# Side-chain substitutions in a minibinder against a Methylomonas lenta coiled-coil protein

The starting design was a 66-residue helical minibinder whose first two helices lay against helices of its target, a coiled coil domain-containing protein from Methylomonas lenta. All structures and binding effects described here were calculated, and none was measured.

Target sequence: MCASVPTPFKIAAMLDLSEYTDAHQSLKPNNSKEHIMKTKNEYIEILATELKELSAEIDVLTEKADKASDLVKQSCVENIEGLRSKQAAAIEKMQELEESRGEAWEELKHTADSIWDELRTGLSAVAAKFK

Starting design: SERRRLRLRLELAAEMVERDAEMGKDTRPFRITVRYARRVVERARGVLPEEAREVRDLVDALEASN

This is the structural model for those sequences.
Amino acid sequence: MCASVPTPFKIAAMLDLSEYTDAHQSLKPNNSKEHIMKTKNEYIEILATELKELSAEIDVLTEKADKASDLVKQSCVENIEGLRSKQAAAIEKMQELEESRGEAWEELKHTADSIWDELRTGLSAVAAKFK
Amino acid sequence: SERRRLRLRLELAAEMVERDAEMGKDTRPFRITVRYARRVVERARGVLPEEAREVRDLVDALEASN
């Protein structure tokens, strides 16, 4: 029973044609798409997505530090604990953003950007210890 | 969409509660992430009822441990 199983290339080619058509429609100038990308909900979704990615990287570095020499592990421990605290601060900030109304939005946005910058910078500093 | 946003929030909340539980339930990070998770569960109850229930059960279990 070696039935002709649809190859991945046939399925991918069909999906590519469908995605090409959708991409062409998405390229039309449309203020609704720009508006959606800049809404509060879109901003928070971007932050939440990045927080998941950064958290996964911090988990990887935590495991590397646990398996590293005592010298490297000791040099990372306070930095990793700091990153965990910033993860909690990020969660708390996302809740504030979700509950905010227009007048507080710009200040909350700036504070959120700062927290995510601290996460990115701290993660890079820990990662550098393994180079 | 609201469904996609709530799913992302539930997944994030579950991950953060689990990470912070490793530090202990009497810590500030754990209290923050539990509060967040419970609010997300409440919002998602009508949109993603099964997923919201799973996260609530996880949070309840983690608070009962330690």
């Amino acid at each position: 029973m070696c039935a002709s199983v649809p190859t991945p290339f046939k399925i991918a080619a069909m999906l590519d044609l469908s995605e090409y058509t959708d991409a062409h429609q998405s390229l039309k100038p449309n203020n609704s798409k720009e508006h959606i990308m800049k809404t509060k909900n879109e901003y928070i979704e971007i932050l939440a997505t990045e927080l998941k990615e950064l958290s996964a990287e911090i988990d990887v570095l935590t495991e590397k530090a646990d398996k590293a020499s005592d010298l490297v592990k000791q040099s990372c421990v306070e930095n990793i604990e700091g990153l965990r605290s910033k993860q909690a601060a990020a969660i708390e900030k996302m809740q504030e953003l979700e509950e905010s109304r227009g007048e507080a939005w710009e200040e909350l946005k700036h504070t959120a950007d700062s927290i995510w910058d601290e996460l990115r910078t701290g993660l890079s500093a820990v990662a550098a210890k393994f180079k | 969409s609201e469904r996609r946003r709530l799913r992302l929030r539930l997944e994030l909340a579950a991950e953060m509660v689990e990470r912070d539980a490793e530090m202990g339930k009497d810590t500030r990070p754990f209290r923050i992430t539990v509060r967040y998770a419970r609010r997300v569960v409440e919002r998602a109850r009508g949109v993603l009822p099964e997923e919201a229930r799973e996260v609530r059960d996880l949070v309840d279990a983690l608070e009962a441990s330690n």

On binder helix 1, Leu8, Leu12 and Met16 covered a surface that included target Ala48, Leu51 and Ile91. Binder Glu11 and Glu15 formed salt bridges with target Lys52, Arg9 with target Glu98, and Arg19 with target Asp59. On helix 2, Tyr36 lay against target Ile91 and Gln95, while binder arginines paired with target Glu92, Glu98 and Glu99. Each variant was compared with the parent sequence, the best design up to that point.

## p.Arg19Lys and p.Arg28Ser

This variant was predicted to bind much more weakly. Binder Lys19 still touched target Asp59 but lacked the arginine's salt bridge, and Ser28 gave up the bridge to target Glu92. The binder moved and lost nonpolar contacts elsewhere, suggesting that one or both arginines had helped position it.

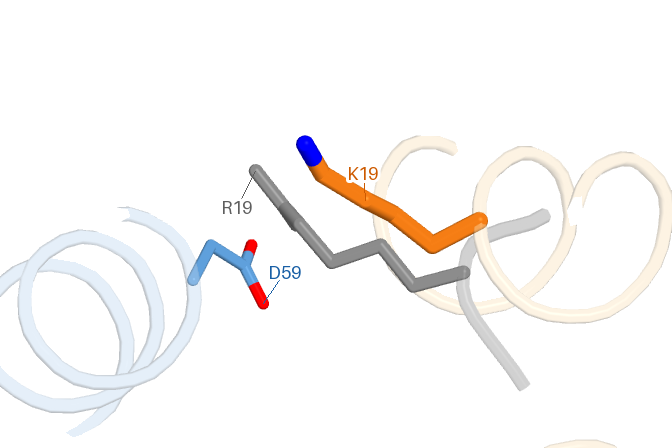
Binder p.Arg19Lys beside target Asp59, with the old side chain gray, the new one orange and target residues blue. These views use one predicted model apiece and draw its polar contacts as dashes; the text follows the consensus of the predictions, so the two can differ.

## p.Arg4Glu, p.Glu11Asp, p.Tyr36Leu and p.Arg43Met

The calculation strongly disfavored this set and gave no reliable placement. Binder Leu36 could not supply the tyrosine's hydrogen bond to target Glu98, nor Met43 the arginine's salt bridge to it. Asp11 also shortened a partner of target Lys52, and Glu4 put an acid near target Glu45. Any of these could have contributed.

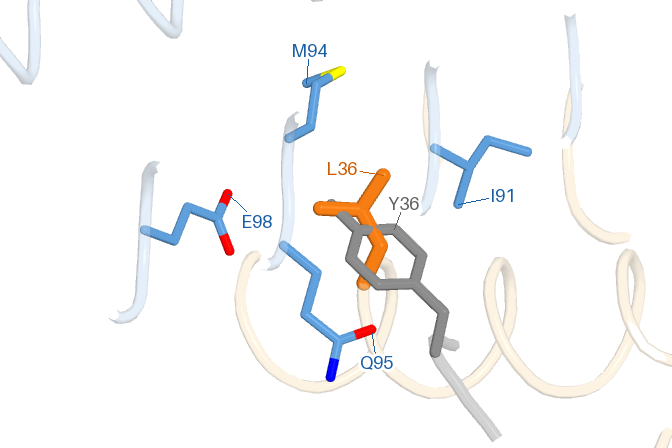
Binder p.Tyr36Leu with target Ile91, Met94, Gln95 and Glu98.

## p.Leu12Phe and p.Glu15Gln

The modelled interface improved. Binder Phe12 kept the leucine's contacts with target Leu51, Lys52 and Ile91 and also reached Ala48 and Met94. Binder Gln15 only grazed target Lys52, and the salt bridges from positions 11 and 15 disappeared. Fuller coverage of the nonpolar patch by the ring probably outweighed that cost. The variant became the parent sequence.

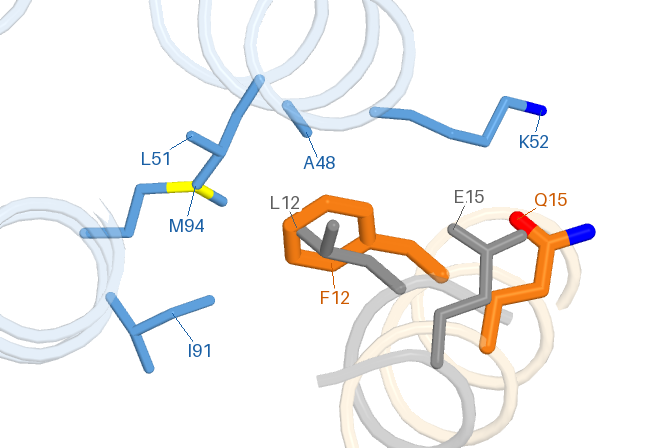
Binder p.Leu12Phe and p.Glu15Gln with target Ala48, Leu51, Lys52, Ile91 and Met94.

## p.Arg9Asp, p.Met16Lys, p.Tyr36Asn and p.Arg43Ala

A large predicted loss followed, with no dependable model of the complex. Binder Arg9, Tyr36 and Arg43 had all bonded to target Glu98, and Asp9 now brought a like charge to that site. Binder Lys16 put a charge where methionine had met target Ile91. These liabilities could not be separated.

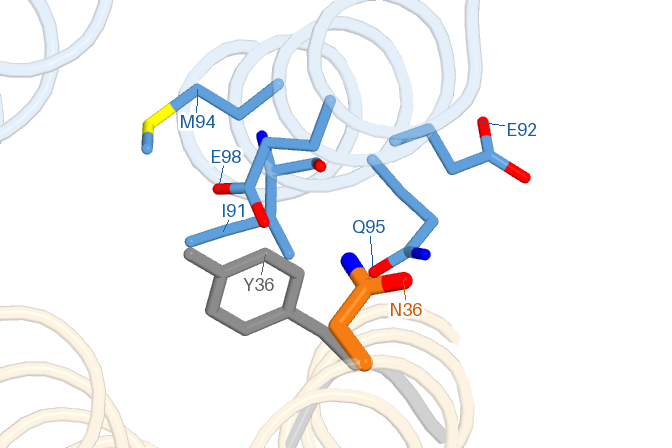
Binder p.Tyr36Asn with target Ile91, Glu92, Met94, Gln95 and Glu98.

## p.Gln15Glu and p.Met23Tyr

This pair was predicted to bind more tightly and was carried forward. Binder Glu15 restored its salt bridge with target Lys52. At the end of helix 1, Met23 had touched only target Arg84, whereas Tyr23 hydrogen-bonded to target Asp59 and Arg84 and reached Thr62. A ring bearing a hydroxyl appeared to suit this polar area, although either substitution could explain the gain.

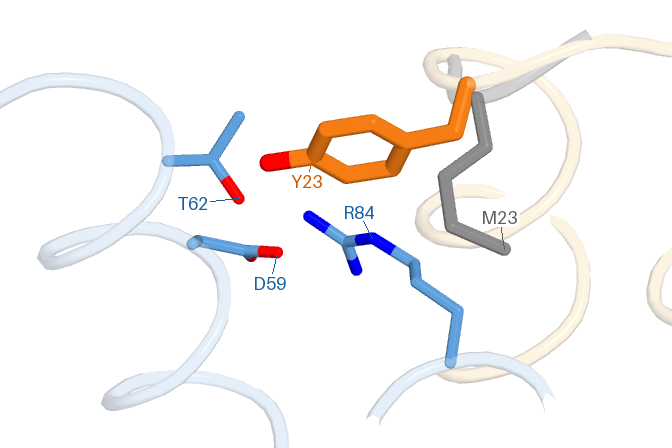
Binder p.Met23Tyr with target Asp59, Thr62 and Arg84.

## p.Glu18Leu and p.Pro29Asp

These substitutions were predicted to be strongly deleterious. Binder Leu18 lost only a glancing contact with target Pro6. Asp29 touched target Ala88 as proline had, but the bridge from binder Arg35 to target Glu92 was lost. Replacing a rigid residue with an acid may have unsettled the start of helix 2, though the contacts hardly explained so large an effect.

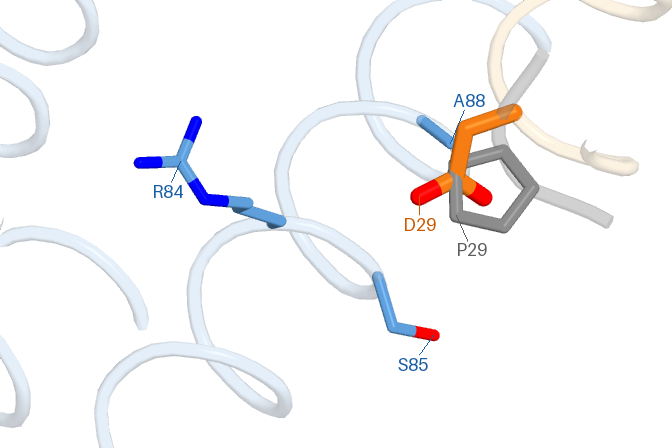
Binder p.Pro29Asp with target Arg84, Ser85 and Ala88.

## p.Glu18Leu, p.Asp20Thr, p.Arg28Phe and p.Arg45Ala

The calculation favored this variant, which became the parent sequence. Binder Arg28 had by now no lasting target contact, whereas Phe28 rested against target Ala88, plausibly adding nonpolar burial. Binder Thr20 lost the aspartate's hydrogen bond to target Gln87, but Tyr23 formed one instead as the binder resettled, and Phe12 left target Ile91. Binder Leu18 and Ala45 had no stable partners. No single substitution could be credited, but the presence of Leu18 here pointed to Asp29 as the preceding variant's problem.

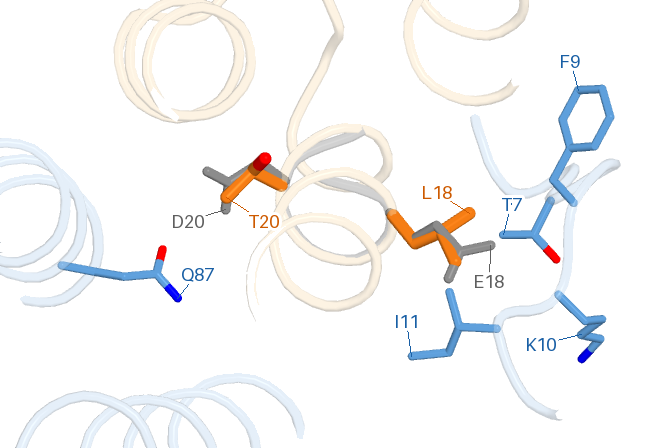
Binder p.Glu18Leu and p.Asp20Thr with target Thr7, Phe9, Lys10, Ile11 and Gln87.

## p.Tyr23Trp, p.Ile32Val, p.Arg43Ala and p.Ala61Phe

Predicted binding was far weaker, and the binder could not be placed with confidence. Its Trp23 lacked the hydroxyl suited to target Gln87, Val32 offered less surface to target Ile91, and Ala43 could not pair with target Glu98. Binder position 61, on helix 3, had been outside the interface. The individual effects remained unresolved.

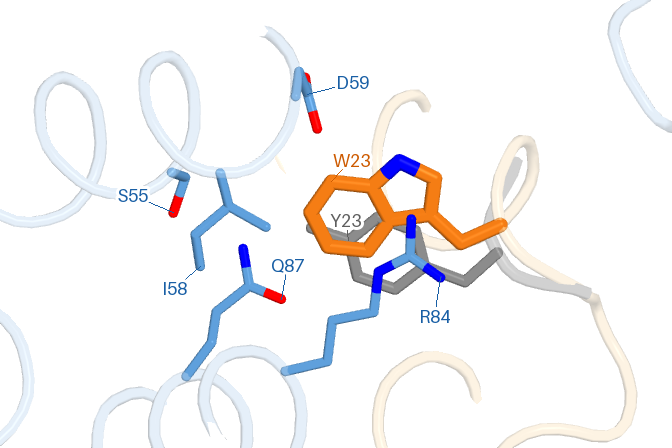
Binder p.Tyr23Trp with target Ser55, Ile58, Asp59, Arg84 and Gln87.

## p.Phe12Leu and p.Thr33Ser

The modelled interface deteriorated sharply. Binder Leu12 retained target Leu51 and Lys52 but fell short of Ala48 and Met94, while Ser33 lost the threonine's contact with target Ile91. The binder shifted, and new contacts from its Arg4 and Leu8 apparently did not compensate for the two smaller side chains.

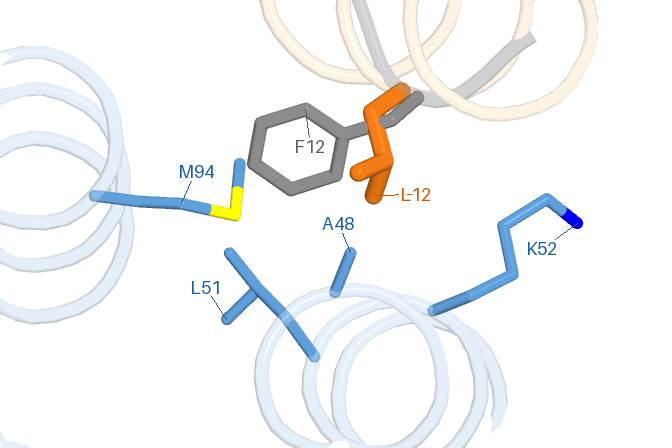
Binder p.Phe12Leu with target Ala48, Leu51, Lys52 and Met94.

## p.Arg4Tyr and p.Glu15Pro

This variant was heavily disfavored by the calculation, and its position on the target was uncertain. Binder Arg4 had only skimmed target Ser18 and Thr21, whereas Glu15 had bridged to target Lys52. Since glutamine had been tolerated at position 15, disruption of helix 1 by proline seemed likelier than charge loss alone.

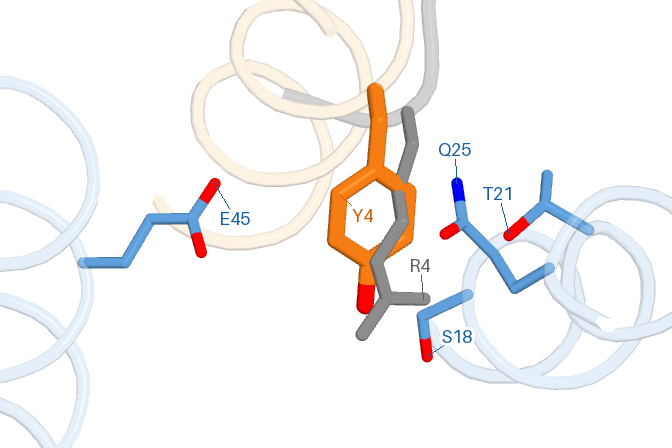
Binder p.Arg4Tyr with target Ser18, Thr21, Gln25 and Glu45.

## p.Phe12Leu and p.Tyr23Leu

Binding was predicted to be much weaker. Binder Leu12 again missed target Ala48 and Met94. Leu23 touched target Glu81 and Arg84 but could not hydrogen-bond to Gln87, and the displaced binder lost its Phe28 contact with target Ala88. Both reversions to Leu12 thus supported a role for the ring, although neither isolated it.

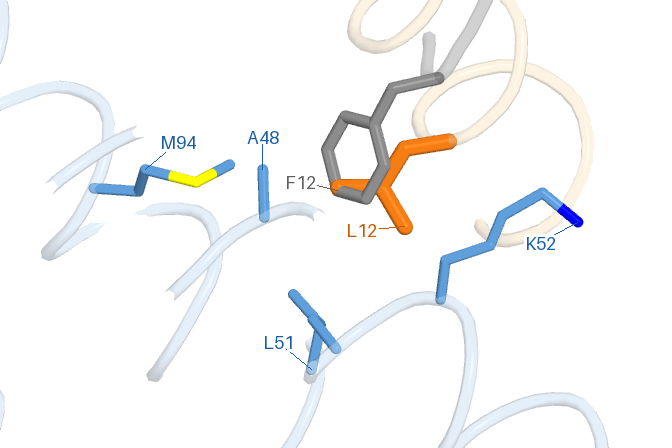
Binder p.Phe12Leu with target Ala48, Leu51, Lys52 and Met94.

## p.Arg5Tyr, p.Leu10Lys, p.Arg43Lys and p.Leu58Asp

The set was predicted to be neutral, so the parent sequence was retained. Binder Tyr5 extended the arginine's contact with target Asn41 to Ile44 and Glu45, while Lys10 and Asp58 lost faint contacts with target Met14 and Ile11, respectively. Binder Lys43 preserved the salt bridge to target Glu98 despite some repositioning, suggesting that either basic residue could serve there.

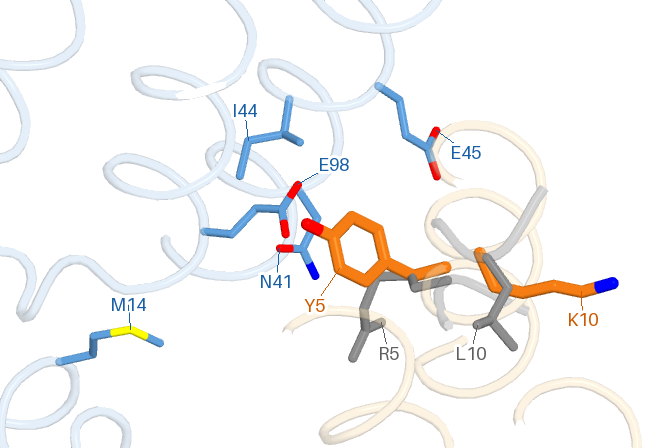
Binder p.Arg5Tyr and p.Leu10Lys with target Met14, Asn41, Ile44, Glu45 and Glu98.

## p.Glu22Tyr and p.Leu58Tyr

The modelled interface was about as good as before, and neither substitution was kept. Binder position 22 remained without a partner. Tyr58 lay against target Pro8 and Ile11, where leucine had only brushed Ile11, while binder Arg19 lost some packing against target Asp59. The added contact with the target's N-terminal region appeared to offer little.

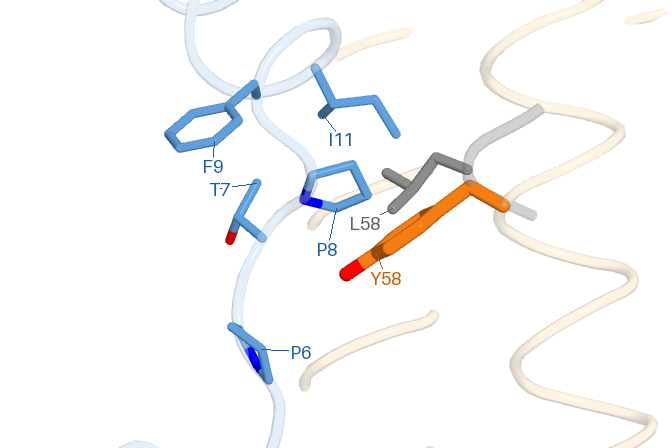
Binder p.Leu58Tyr with target Pro6, Thr7, Pro8, Phe9 and Ile11.

## p.Leu18Met and p.Arg19Tyr

The result was a large predicted loss, without a trustworthy binding geometry. Binder Leu18 had made no lasting contact, but Arg19 had run along target Ser55 and Ala56 to pair with Asp59. Uncharged tyrosine could not reproduce that salt bridge, making it the likelier cause.

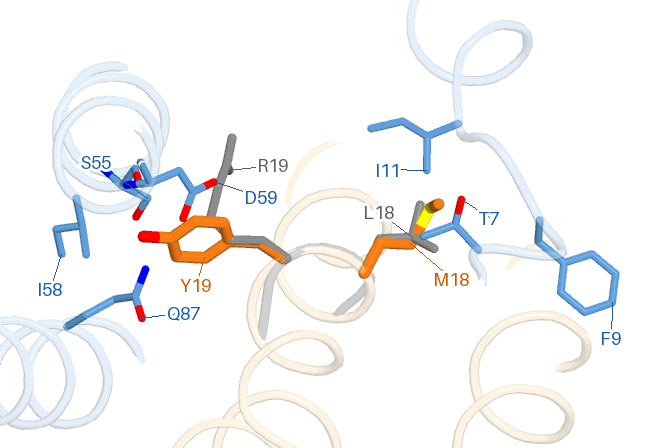
Binder p.Leu18Met and p.Arg19Tyr with target Ile11, Ser55, Ile58, Asp59 and Gln87.

## p.Phe12Tyr and p.Ala61Asp

This pair was predicted to be highly deleterious, and no convincing complex emerged. Binder Tyr12 added a hydroxyl where phenylalanine had met target Ala48, Leu51 and Met94, a polar group probably costly to bury. Binder Ala61 had not engaged the target, but aspartate there might have disturbed the binder's fold.

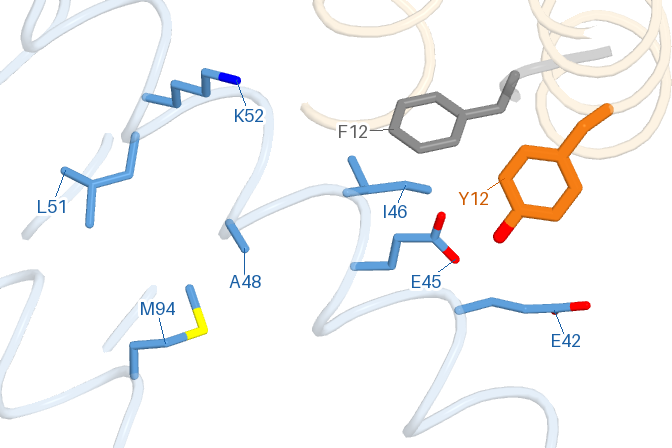
Binder p.Phe12Tyr with target Glu45, Ala48, Leu51, Lys52 and Met94.

## p.Arg19Trp and p.Arg39Lys

The calculation strongly disfavored the variant and left its placement unresolved. Binder Trp19 offered bulk but no charge to target Asp59. Lys39 kept a positive charge but may have reached target Gln95 and Glu99 less well than arginine. The outcome was consistent with the earlier replacements of binder Arg19.

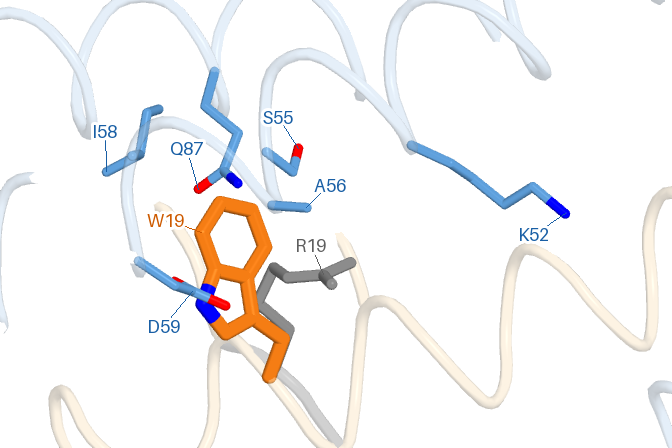
Binder p.Arg19Trp with target Lys52, Ser55, Ala56, Asp59 and Gln87.

## p.Arg5Asn and p.Arg19Tyr

This variant was predicted to bind far more weakly. The binder adopted a different arrangement, with its Asn5 lacking the arginine's contact with target Asn41 and its Tyr19 lying against target Thr39, away from Asp59. This again suggested that binder Arg19 helped set the register of helix 1.

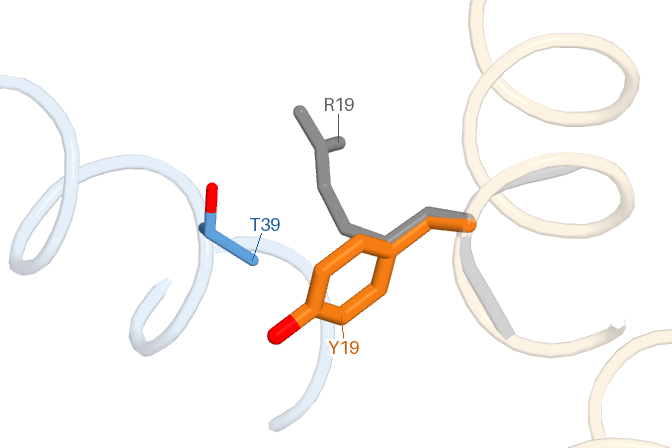
Binder p.Arg19Tyr with target Thr39.

## p.Met16Tyr and p.Asp57Glu

The modelled interface deteriorated greatly, leaving no well-defined placement. Binder Met16 had fitted among target Ser55, Gln87 and Ile91, where a rigid, larger tyrosine may have been too crowded. The conservative change at binder position 57, outside the interface, seemed less likely to be responsible.

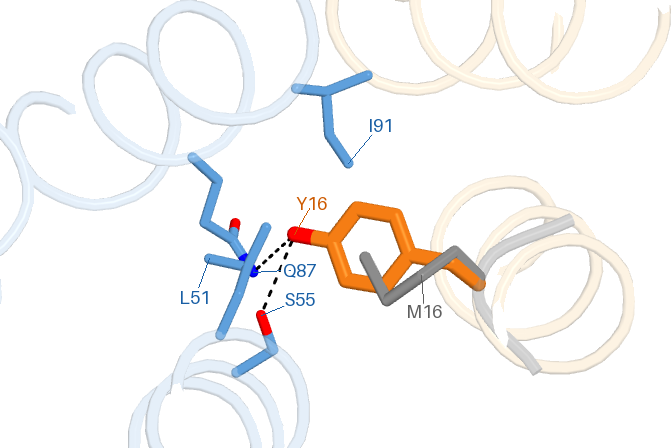
Binder p.Met16Tyr with target Leu51, Ser55, Gln87 and Ile91.

## Final design and the preferences of the target

The best design carried p.Leu12Phe, p.Glu18Leu, p.Asp20Thr, p.Met23Tyr, p.Arg28Phe and p.Arg45Ala. It was predicted to bind much more tightly than the starting design, with a confidently modelled interface.

Final sequence: SERRRLRLRLEFAAEMVLRTAEYGKDTFPFRITVRYARRVVERAAGVLPEEAREVRDLVDALEASN

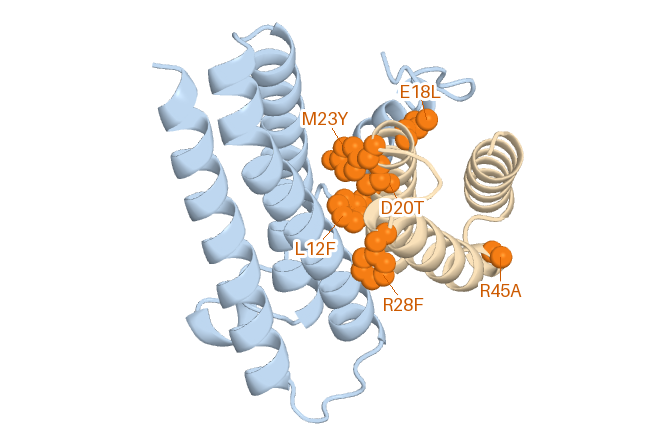
The final complex, with the target pale blue, the binder pale orange and side chains differing from the start as orange spheres.

The predictions favored a nonpolar center. Binder Phe12 covered target Ala48, Leu51 and Met94, flexible Met16 joined Ile32, Thr33 and Tyr36 around target Ile91, and Phe28 and Pro29 met target Ala88. Around this center they favored matched polar partners: binder Glu15 for target Lys52, Arg19 for target Asp59, and Tyr23 for target Gln87. The target's acidic stretch was served by binder Arg35 at Glu92, Arg39 at Glu99, and Arg9, the Tyr36 hydroxyl and arginine or lysine 43 at Glu98.

Because substitutions were always combined, individual preferences remained inferences. On that basis, the predictions argued against replacing binder Arg19, even with lysine, removing the partners of target Glu98, and shrinking or hydroxylating binder Phe12. They also disfavored charge or bulk at binder position 16, proline within helix 1, an acid at position 29, and leucine or tryptophan at position 23.